Researcher: The target is NudC domain-containing protein 2: MSAPFEERSGVVPCGTPWGQGYQTLEEVFIEVQVPPGTRAQDIQCGLQSRHVALAVGGREILKGKLFDSTIADEGTWTLEDRKMVRIVLTKTKRDAANCWTSLLESEYAADPWVQDQMQRKLTLERFQKENWGLNSSSCT

The starting design is a 91-residue minibinder: DFEEDLKEIQLALARGRSGRTRRRRTLFRYVRRFIRRMRRRMRRELRNAGDSERRAIRRRYRRYYRRLKQLADAAGVEIDMTGFLRVDDRQ

In silico complex, binder last:
Amino acid sequence: MSAPFEERSGVVPCGTPWGQGYQTLEEVFIEVQVPPGTRAQDIQCGLQSRHVALAVGGREILKGKLFDSTIADEGTWTLEDRKMVRIVLTKTKRDAANCWTSLLESEYAADPWVQDQMQRKLTLERFQKENWGLNSSSCT
Amino acid sequence: DFEEDLKEIQLALARGRSGRTRRRRTLFRYVRRFIRRMRRRMRRELRNAGDSERRAIRRRYRRYYRRLKQLADAAGVEIDMTGFLRVDDRQ
Repeated sequence: MSAPFEERSGVVPCGTPWGQGYQTLEEVFIEVQVPPGTRAQDIQCGLQSRHVALAVGGREILKGKLFDSTIADEGTWTLEDRKMVRIVLTKTKRDAANCWTSLLESEYAADPWVQDQMQRKLTLERFQKENWGLNSSSCT
Repeated sequence: DFEEDLKEIQLALARGRSGRTRRRRTLFRYVRRFIRRMRRRMRRELRNAGDSERRAIRRRYRRYYRRLKQLADAAGVEIDMTGFLRVDDRQ
């Protein structure tokens, strides 16, 4: 079973036709399924502060304006196990109130229940990072 | 510095050579975090450097990146080279 520190473990994923996305307070993760045999040379990936573009084998998978800004120089992608591209972006706004409710400004929005779960997860993460060990009420 | 981080990744690779499950996922996590930390520090150093210092800084970090890429390739992790080379093109 996966360790508790893996990006997918303990997160609230939002499904898409090509894979899924999820987030933490500081990062956004985009996981894209690719055909078996895909190599890094088949991948064109542009990561900018407010934009993402990914094409695999010349076929555009994802392109558009991100929900919110990211730190361009910290964006990375990896081709993992020759079957998945994982893109990791660093948020510029890391407040729990800054939950990405969609991946792009106009696409890949989570349904309301998933959005609520994402928000709850980020709120708990914020609390744990700042005040771990403190007894606090359940008020927000 | 990053020498201890690279040693940690190398040890993780040795432990997870056959691991296509939990150990490989841990390796991917280390690789991504290492890249991010390396870029962040390089950006900071370049921001505070003069022209002669900038070349030496880029050379040092490129060496770290090459070592990471060799380790990652051995583990079947293909990493983004272009993003690293783009950190702060300003003179």

How does it sit?

Modeller: All structures and binding effects here come from computation, not measurement. The binder's second helix faces an acidic surface, pairing Arg24, Arg32, Arg36, Arg40 and Arg43 with target Asp81, Glu80, Glu27, Glu74 and Asp73, respectively. A binder loop runs alongside a target strand, where Glu78 and Asp80 make backbone hydrogen bonds with target Leu79 and Trp77.

Researcher: The first round is R23K/F28M, in that helix. Arg23 has no steady contact, while Phe28 rests against target Glu80 and Asp81. Does binding improve over the start?

Modeller: Yes, predicted binding improves greatly, and both mutations carry forward. Lys23 remains unengaged, Met28 meets target Thr78, and the binder shifts, gaining a backbone bond from its Gly76 to target Asp81. Flexible methionine may let the loop settle closer, but neither mutation can be credited alone.

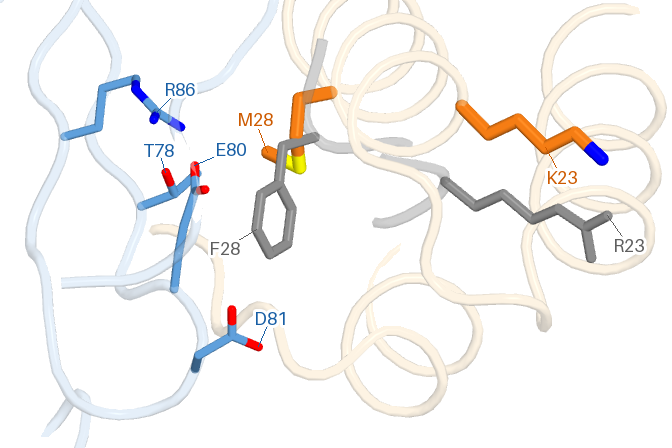
R23K/F28M with target Thr78, Glu80, Asp81 and Arg86, showing old side chains in gray, new ones in orange and target residues in blue. Each close-up shows one of several predicted models, with close polar atoms joined by dashes; the text follows the consensus of the predictions, so the two can differ.

Researcher: Loop residue Glu78 now pairs with target Arg39 and bonds to the backbones of target Ala40 and Leu79. Is binding lower or higher after E78D?

Modeller: Much lower, as modelled. Asp78 only grazes the target, and the binder shifts, losing its Gly76 bond. The charge is unchanged, so the shorter reach probably matters.

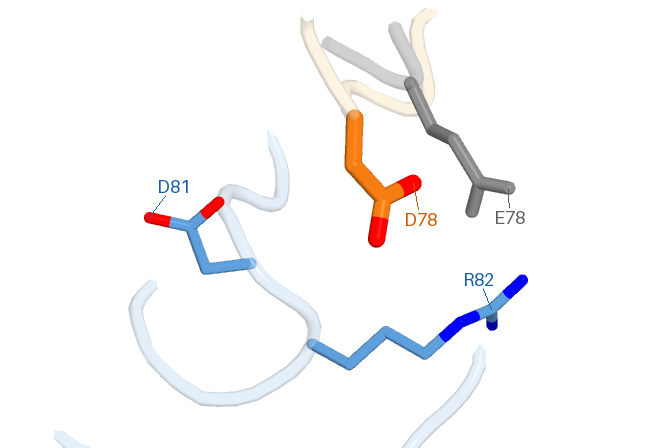
E78D with target Asp81 and Arg82, the old binder overlaid on the new pose.

Researcher: Binder Arg86, in the loop, has no lasting target contact. Verdict on R86L?

Modeller: Strongly detrimental in the prediction, leaving no reliable placement. The contacts don't explain why.

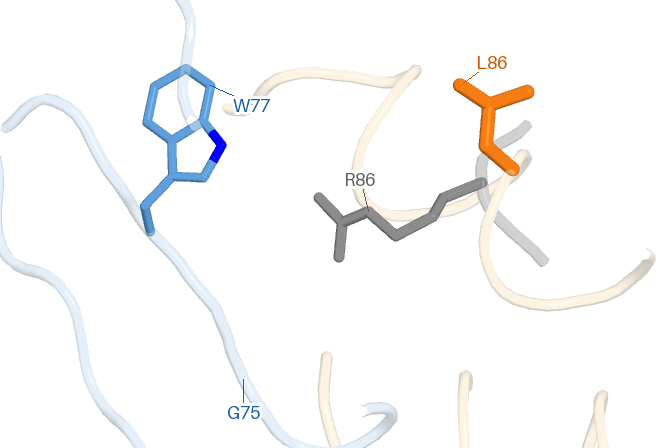
R86L with target Gly75 and Trp77.

Researcher: T21V/E78Q changes a helix residue without steady contacts and the glutamate paired with target Arg39. Could it tighten the hold?

Modeller: No, a far looser hold is expected, with no clear binding mode. Losing that charge pair is a plausible cause, though T21V may contribute.

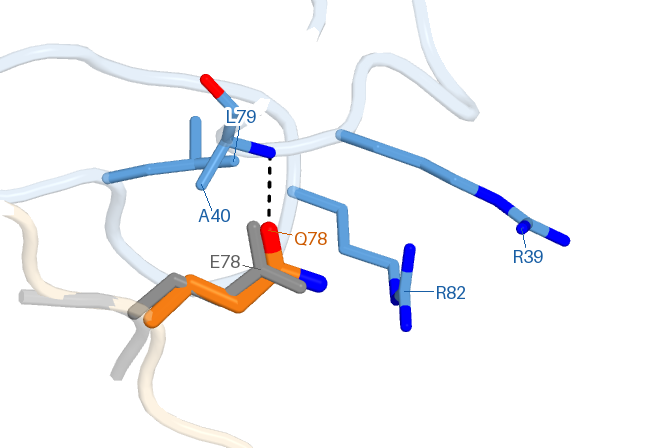
E78Q with target Arg39, Ala40, Leu79 and Arg82.

Researcher: Loop residue Val77 lies against target Thr78 and Glu80. Does V77F improve on the best design so far?

Modeller: No, predicted binding declines sharply, and the placement becomes uncertain. An aromatic ring may be too bulky beside the strand.

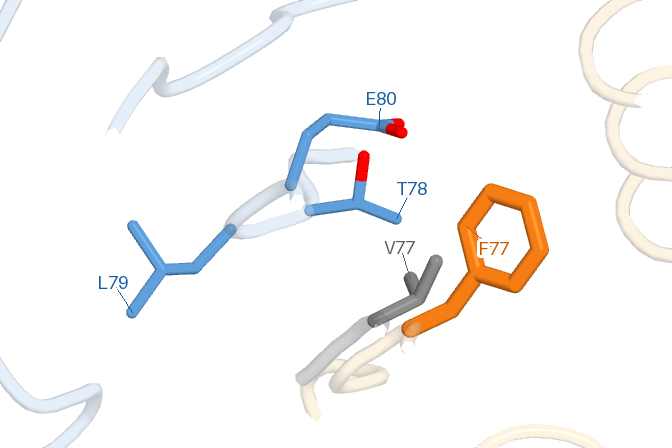
V77F with target Thr78, Leu79 and Glu80.

Researcher: On the helix, Arg24 pairs with target Asp81 and Met28 touches target Thr78. Is binding lower or higher after R24H/M28L?

Modeller: Far lower by prediction, without a dependable pose. Histidine is shorter and mostly uncharged, and leucine is branched, so either the salt bridge or the fit could suffer.

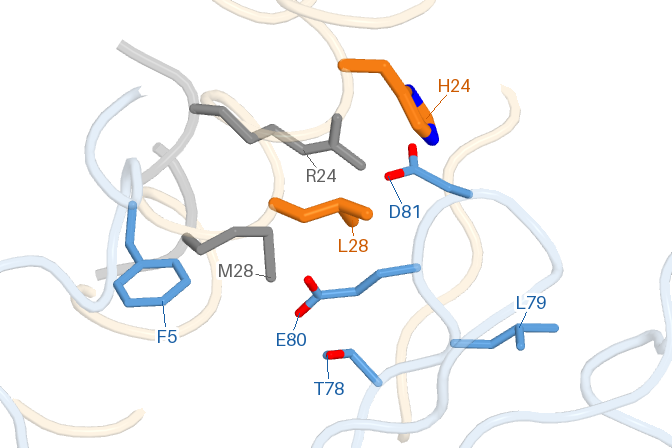
R24H/M28L with target Phe5, Thr78, Leu79, Glu80 and Asp81.

Researcher: The loop's Asp80 leans on target Trp77 and hydrogen-bonds to it. Verdict on D80M?

Modeller: Predicted to be very detrimental, with no settled pose. A long, nonpolar side chain probably cannot replace that polar contact.

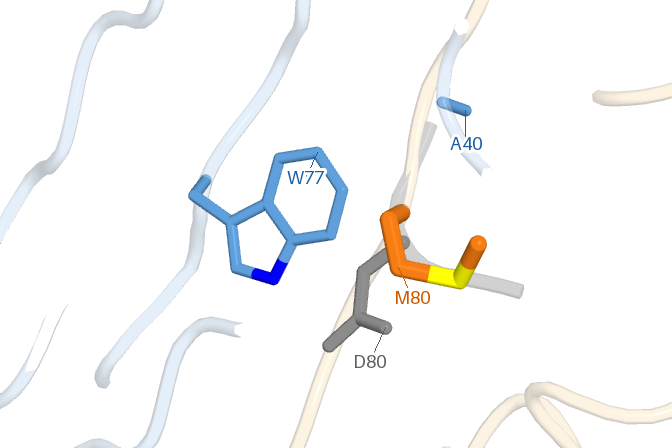
D80M with target Ala40 and Trp77.

Researcher: Leu13, in the binder's first helix, has no steady target contact. Could L13V give a tighter hold?

Modeller: Yes, the modelled hold is tighter, and L13V is kept. Val13 doesn't engage the target either, so the contacts leave this gain unexplained.

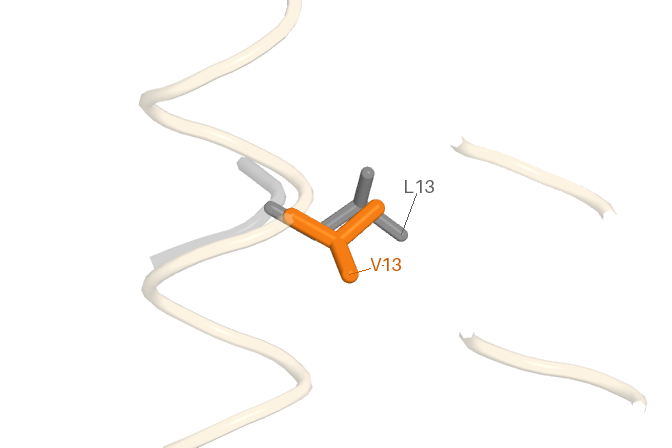
L13V, with no target residue near enough to draw.

Researcher: Binder Arg39, on the second helix, hydrogen-bonds to the backbone of target Asp73 and Gly75. Does R39G improve binding?

Modeller: No, computed binding falls steeply, and the binder cannot be placed confidently. Glycine has no side chain to make those bonds and may also destabilize the helix.

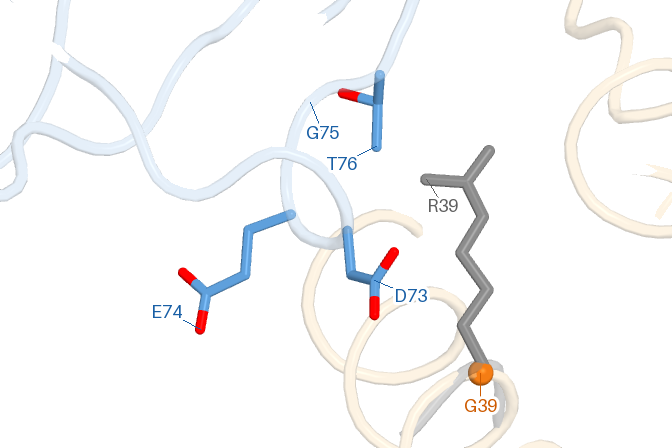
R39G overlaid on the earlier pose, with target Asp73, Glu74, Gly75 and Thr76.

Researcher: The loop's Ile79 only brushes target Ala40 and Thr78. Is binding lower or higher after I79M?

Modeller: Much lower in the prediction, with no trustworthy pose. Such light contacts hardly explain it, though isoleucine's branching might help keep the loop extended.

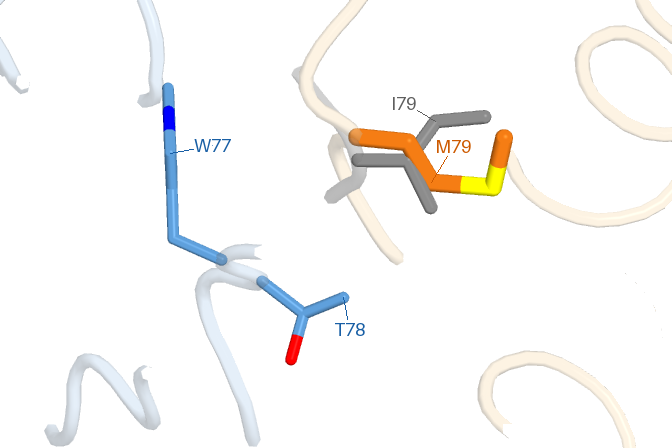
I79M with target Trp77 and Thr78.

Researcher: Binder Val77 now rests on target Thr78. Verdict on V77I?

Modeller: Highly detrimental, as modelled, with the placement unresolved. Since phenylalanine also fares badly, there may be no room for even one extra carbon.

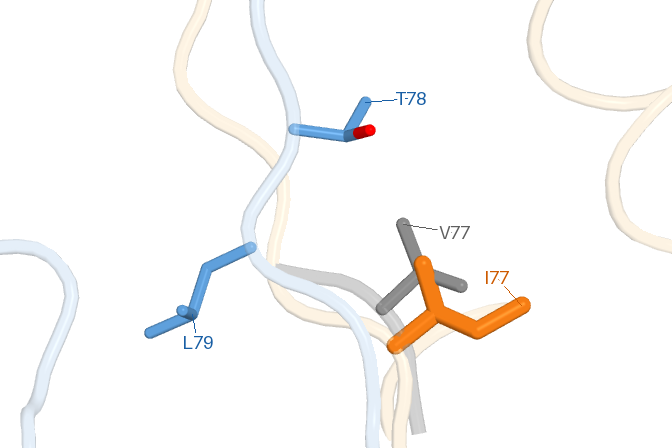
V77I with target Thr78 and Leu79.

Researcher: Could D80S, replacing the aspartate bonded to target Trp77, tighten the hold?

Modeller: No, the predicted hold is looser. Ser80 still touches the tryptophan but loses the hydrogen bond. Being small and polar may explain why it costs less than methionine.

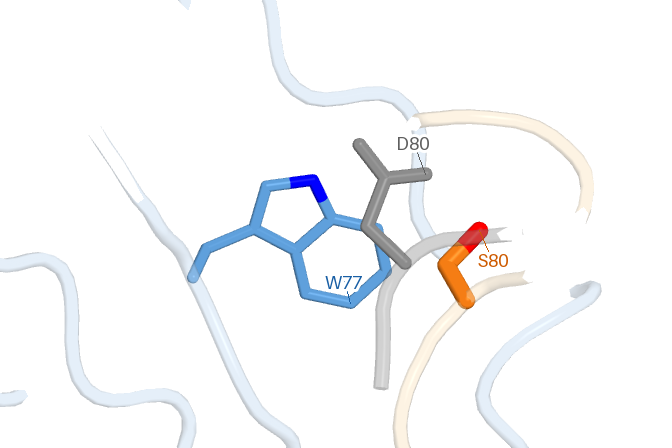
D80S with target Trp77.

Researcher: Binder Glu78 still engages target Arg39, Ala40 and Leu79. Does E78Q alone improve on the best design so far?

Modeller: No, expected binding declines greatly. Gln78 barely reaches the target, and the shifted binder loses hydrogen bonds from its Arg36 and Gly76. Together with E78D, this suggests the position needs both charge and length.

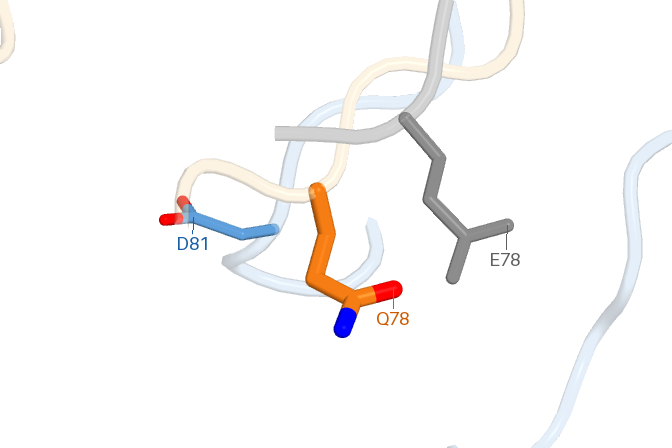
E78Q with target Asp81, the old binder overlaid on the new pose.

Researcher: Arg43, on the second helix, lies against target Asp73 in a salt bridge. Is binding lower or higher after R43K?

Modeller: Higher by prediction, so R43K carries forward. Lys43 keeps the salt bridge with less packing. Positive charge seems sufficient here, although the contacts don't show why lysine does better.

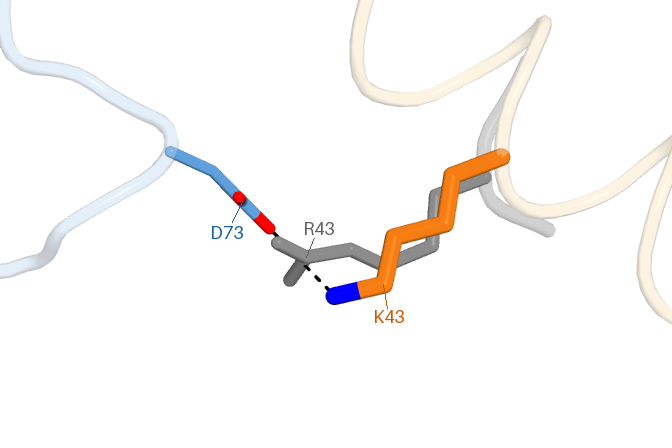
R43K with target Asp73.

Researcher: Helix residue Arg32 touches target Val88, while the loop's Glu78 contacts target Arg39, Ala40 and Leu79. Verdict on R32H/E78D?

Modeller: Strongly detrimental, as computed. The binder shifts, and His32 hydrogen-bonds to target Thr76 and Thr78, but Asp78 retains only target Leu79. E78D is the likelier cause, given its effect alone.

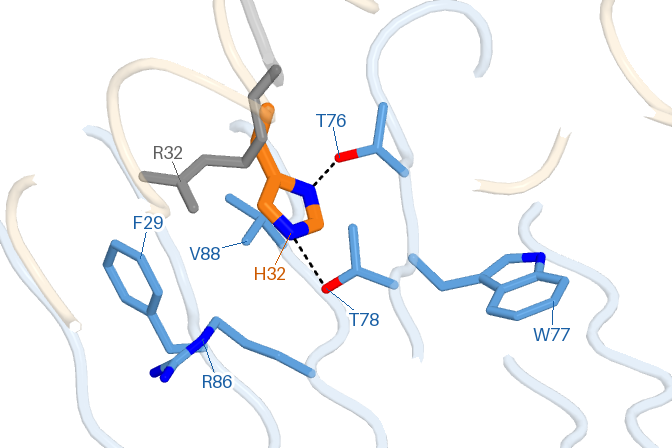
R32H with target Phe29, Thr76, Trp77, Thr78, Arg86 and Val88.

Researcher: R32H/G76N combines that helix mutation with a change to the loop glycine whose backbone bonds to target Asp81. Could it tighten the hold?

Modeller: No, the predicted hold stays similar, and neither mutation is kept. His32 again bonds to both threonines, and Asn76 adds a hydrogen bond to target Asp81. However, the binder shifts, and its Arg36 and Arg39 lose their bonds to the backbone of target Glu74 and Asp73. Gains and losses may cancel.

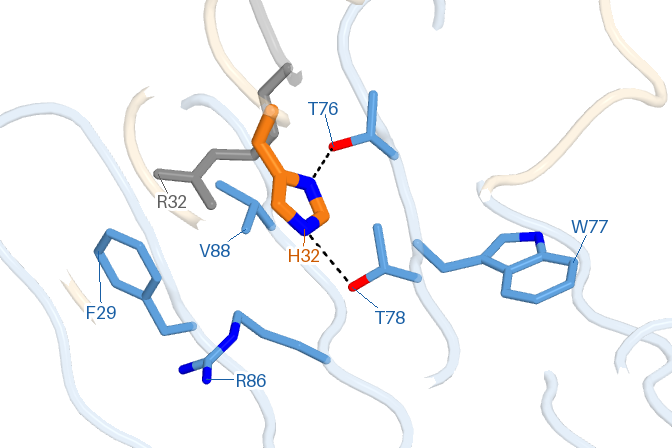
R32H in the R32H/G76N variant, with target Phe29, Thr76, Trp77, Thr78, Arg86 and Val88.

Researcher: Which design is best overall?

Modeller: The one carrying L13V/R23K/F28M/R43K, which has a confidently modelled interface and is predicted to bind far better than the start: DFEEDLKEIQLAVARGRSGRTRKRRTLMRYVRRFIRRMRRRMKRELRNAGDSERRAIRRRYRRYYRRLKQLADAAGVEIDMTGFLRVDDRQ

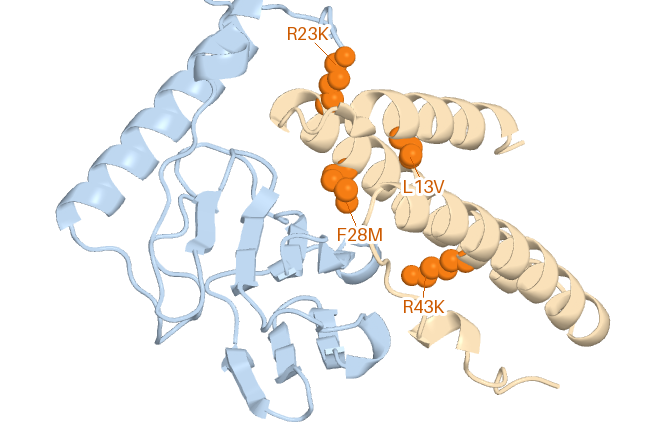
The final complex, with the target pale blue, the binder pale orange and the L13V/R23K/F28M/R43K side chains as orange spheres.

Researcher: What does this target want from a binder?

Modeller: The predictions favor a positively charged helix along its acidic surface. Binder Arg24, Arg36, Arg40 and Lys43 pair with target Glu80, Glu27, Glu74 and Asp73, while binder Arg39 bonds to the target backbone. Flexible Met28 fits against target Thr78, though its benefit is seen only alongside Lys23. Away from the interface, valine is preferred to leucine at binder position 13.

They also favor a closely fitted loop along the target strand, with backbone bonds from binder Gly76 and Glu78. That loop does best with compact Val77, branched Ile79, a long acidic side chain at 78 and a short, hydrogen-bonding aspartate at 80. Avoid enlarging Val77, shortening or neutralizing Glu78, or stripping the side chain from binder Arg39. Even lightly engaged or unengaged binder residues, such as Ile79 and Arg86, should not be assumed free to change.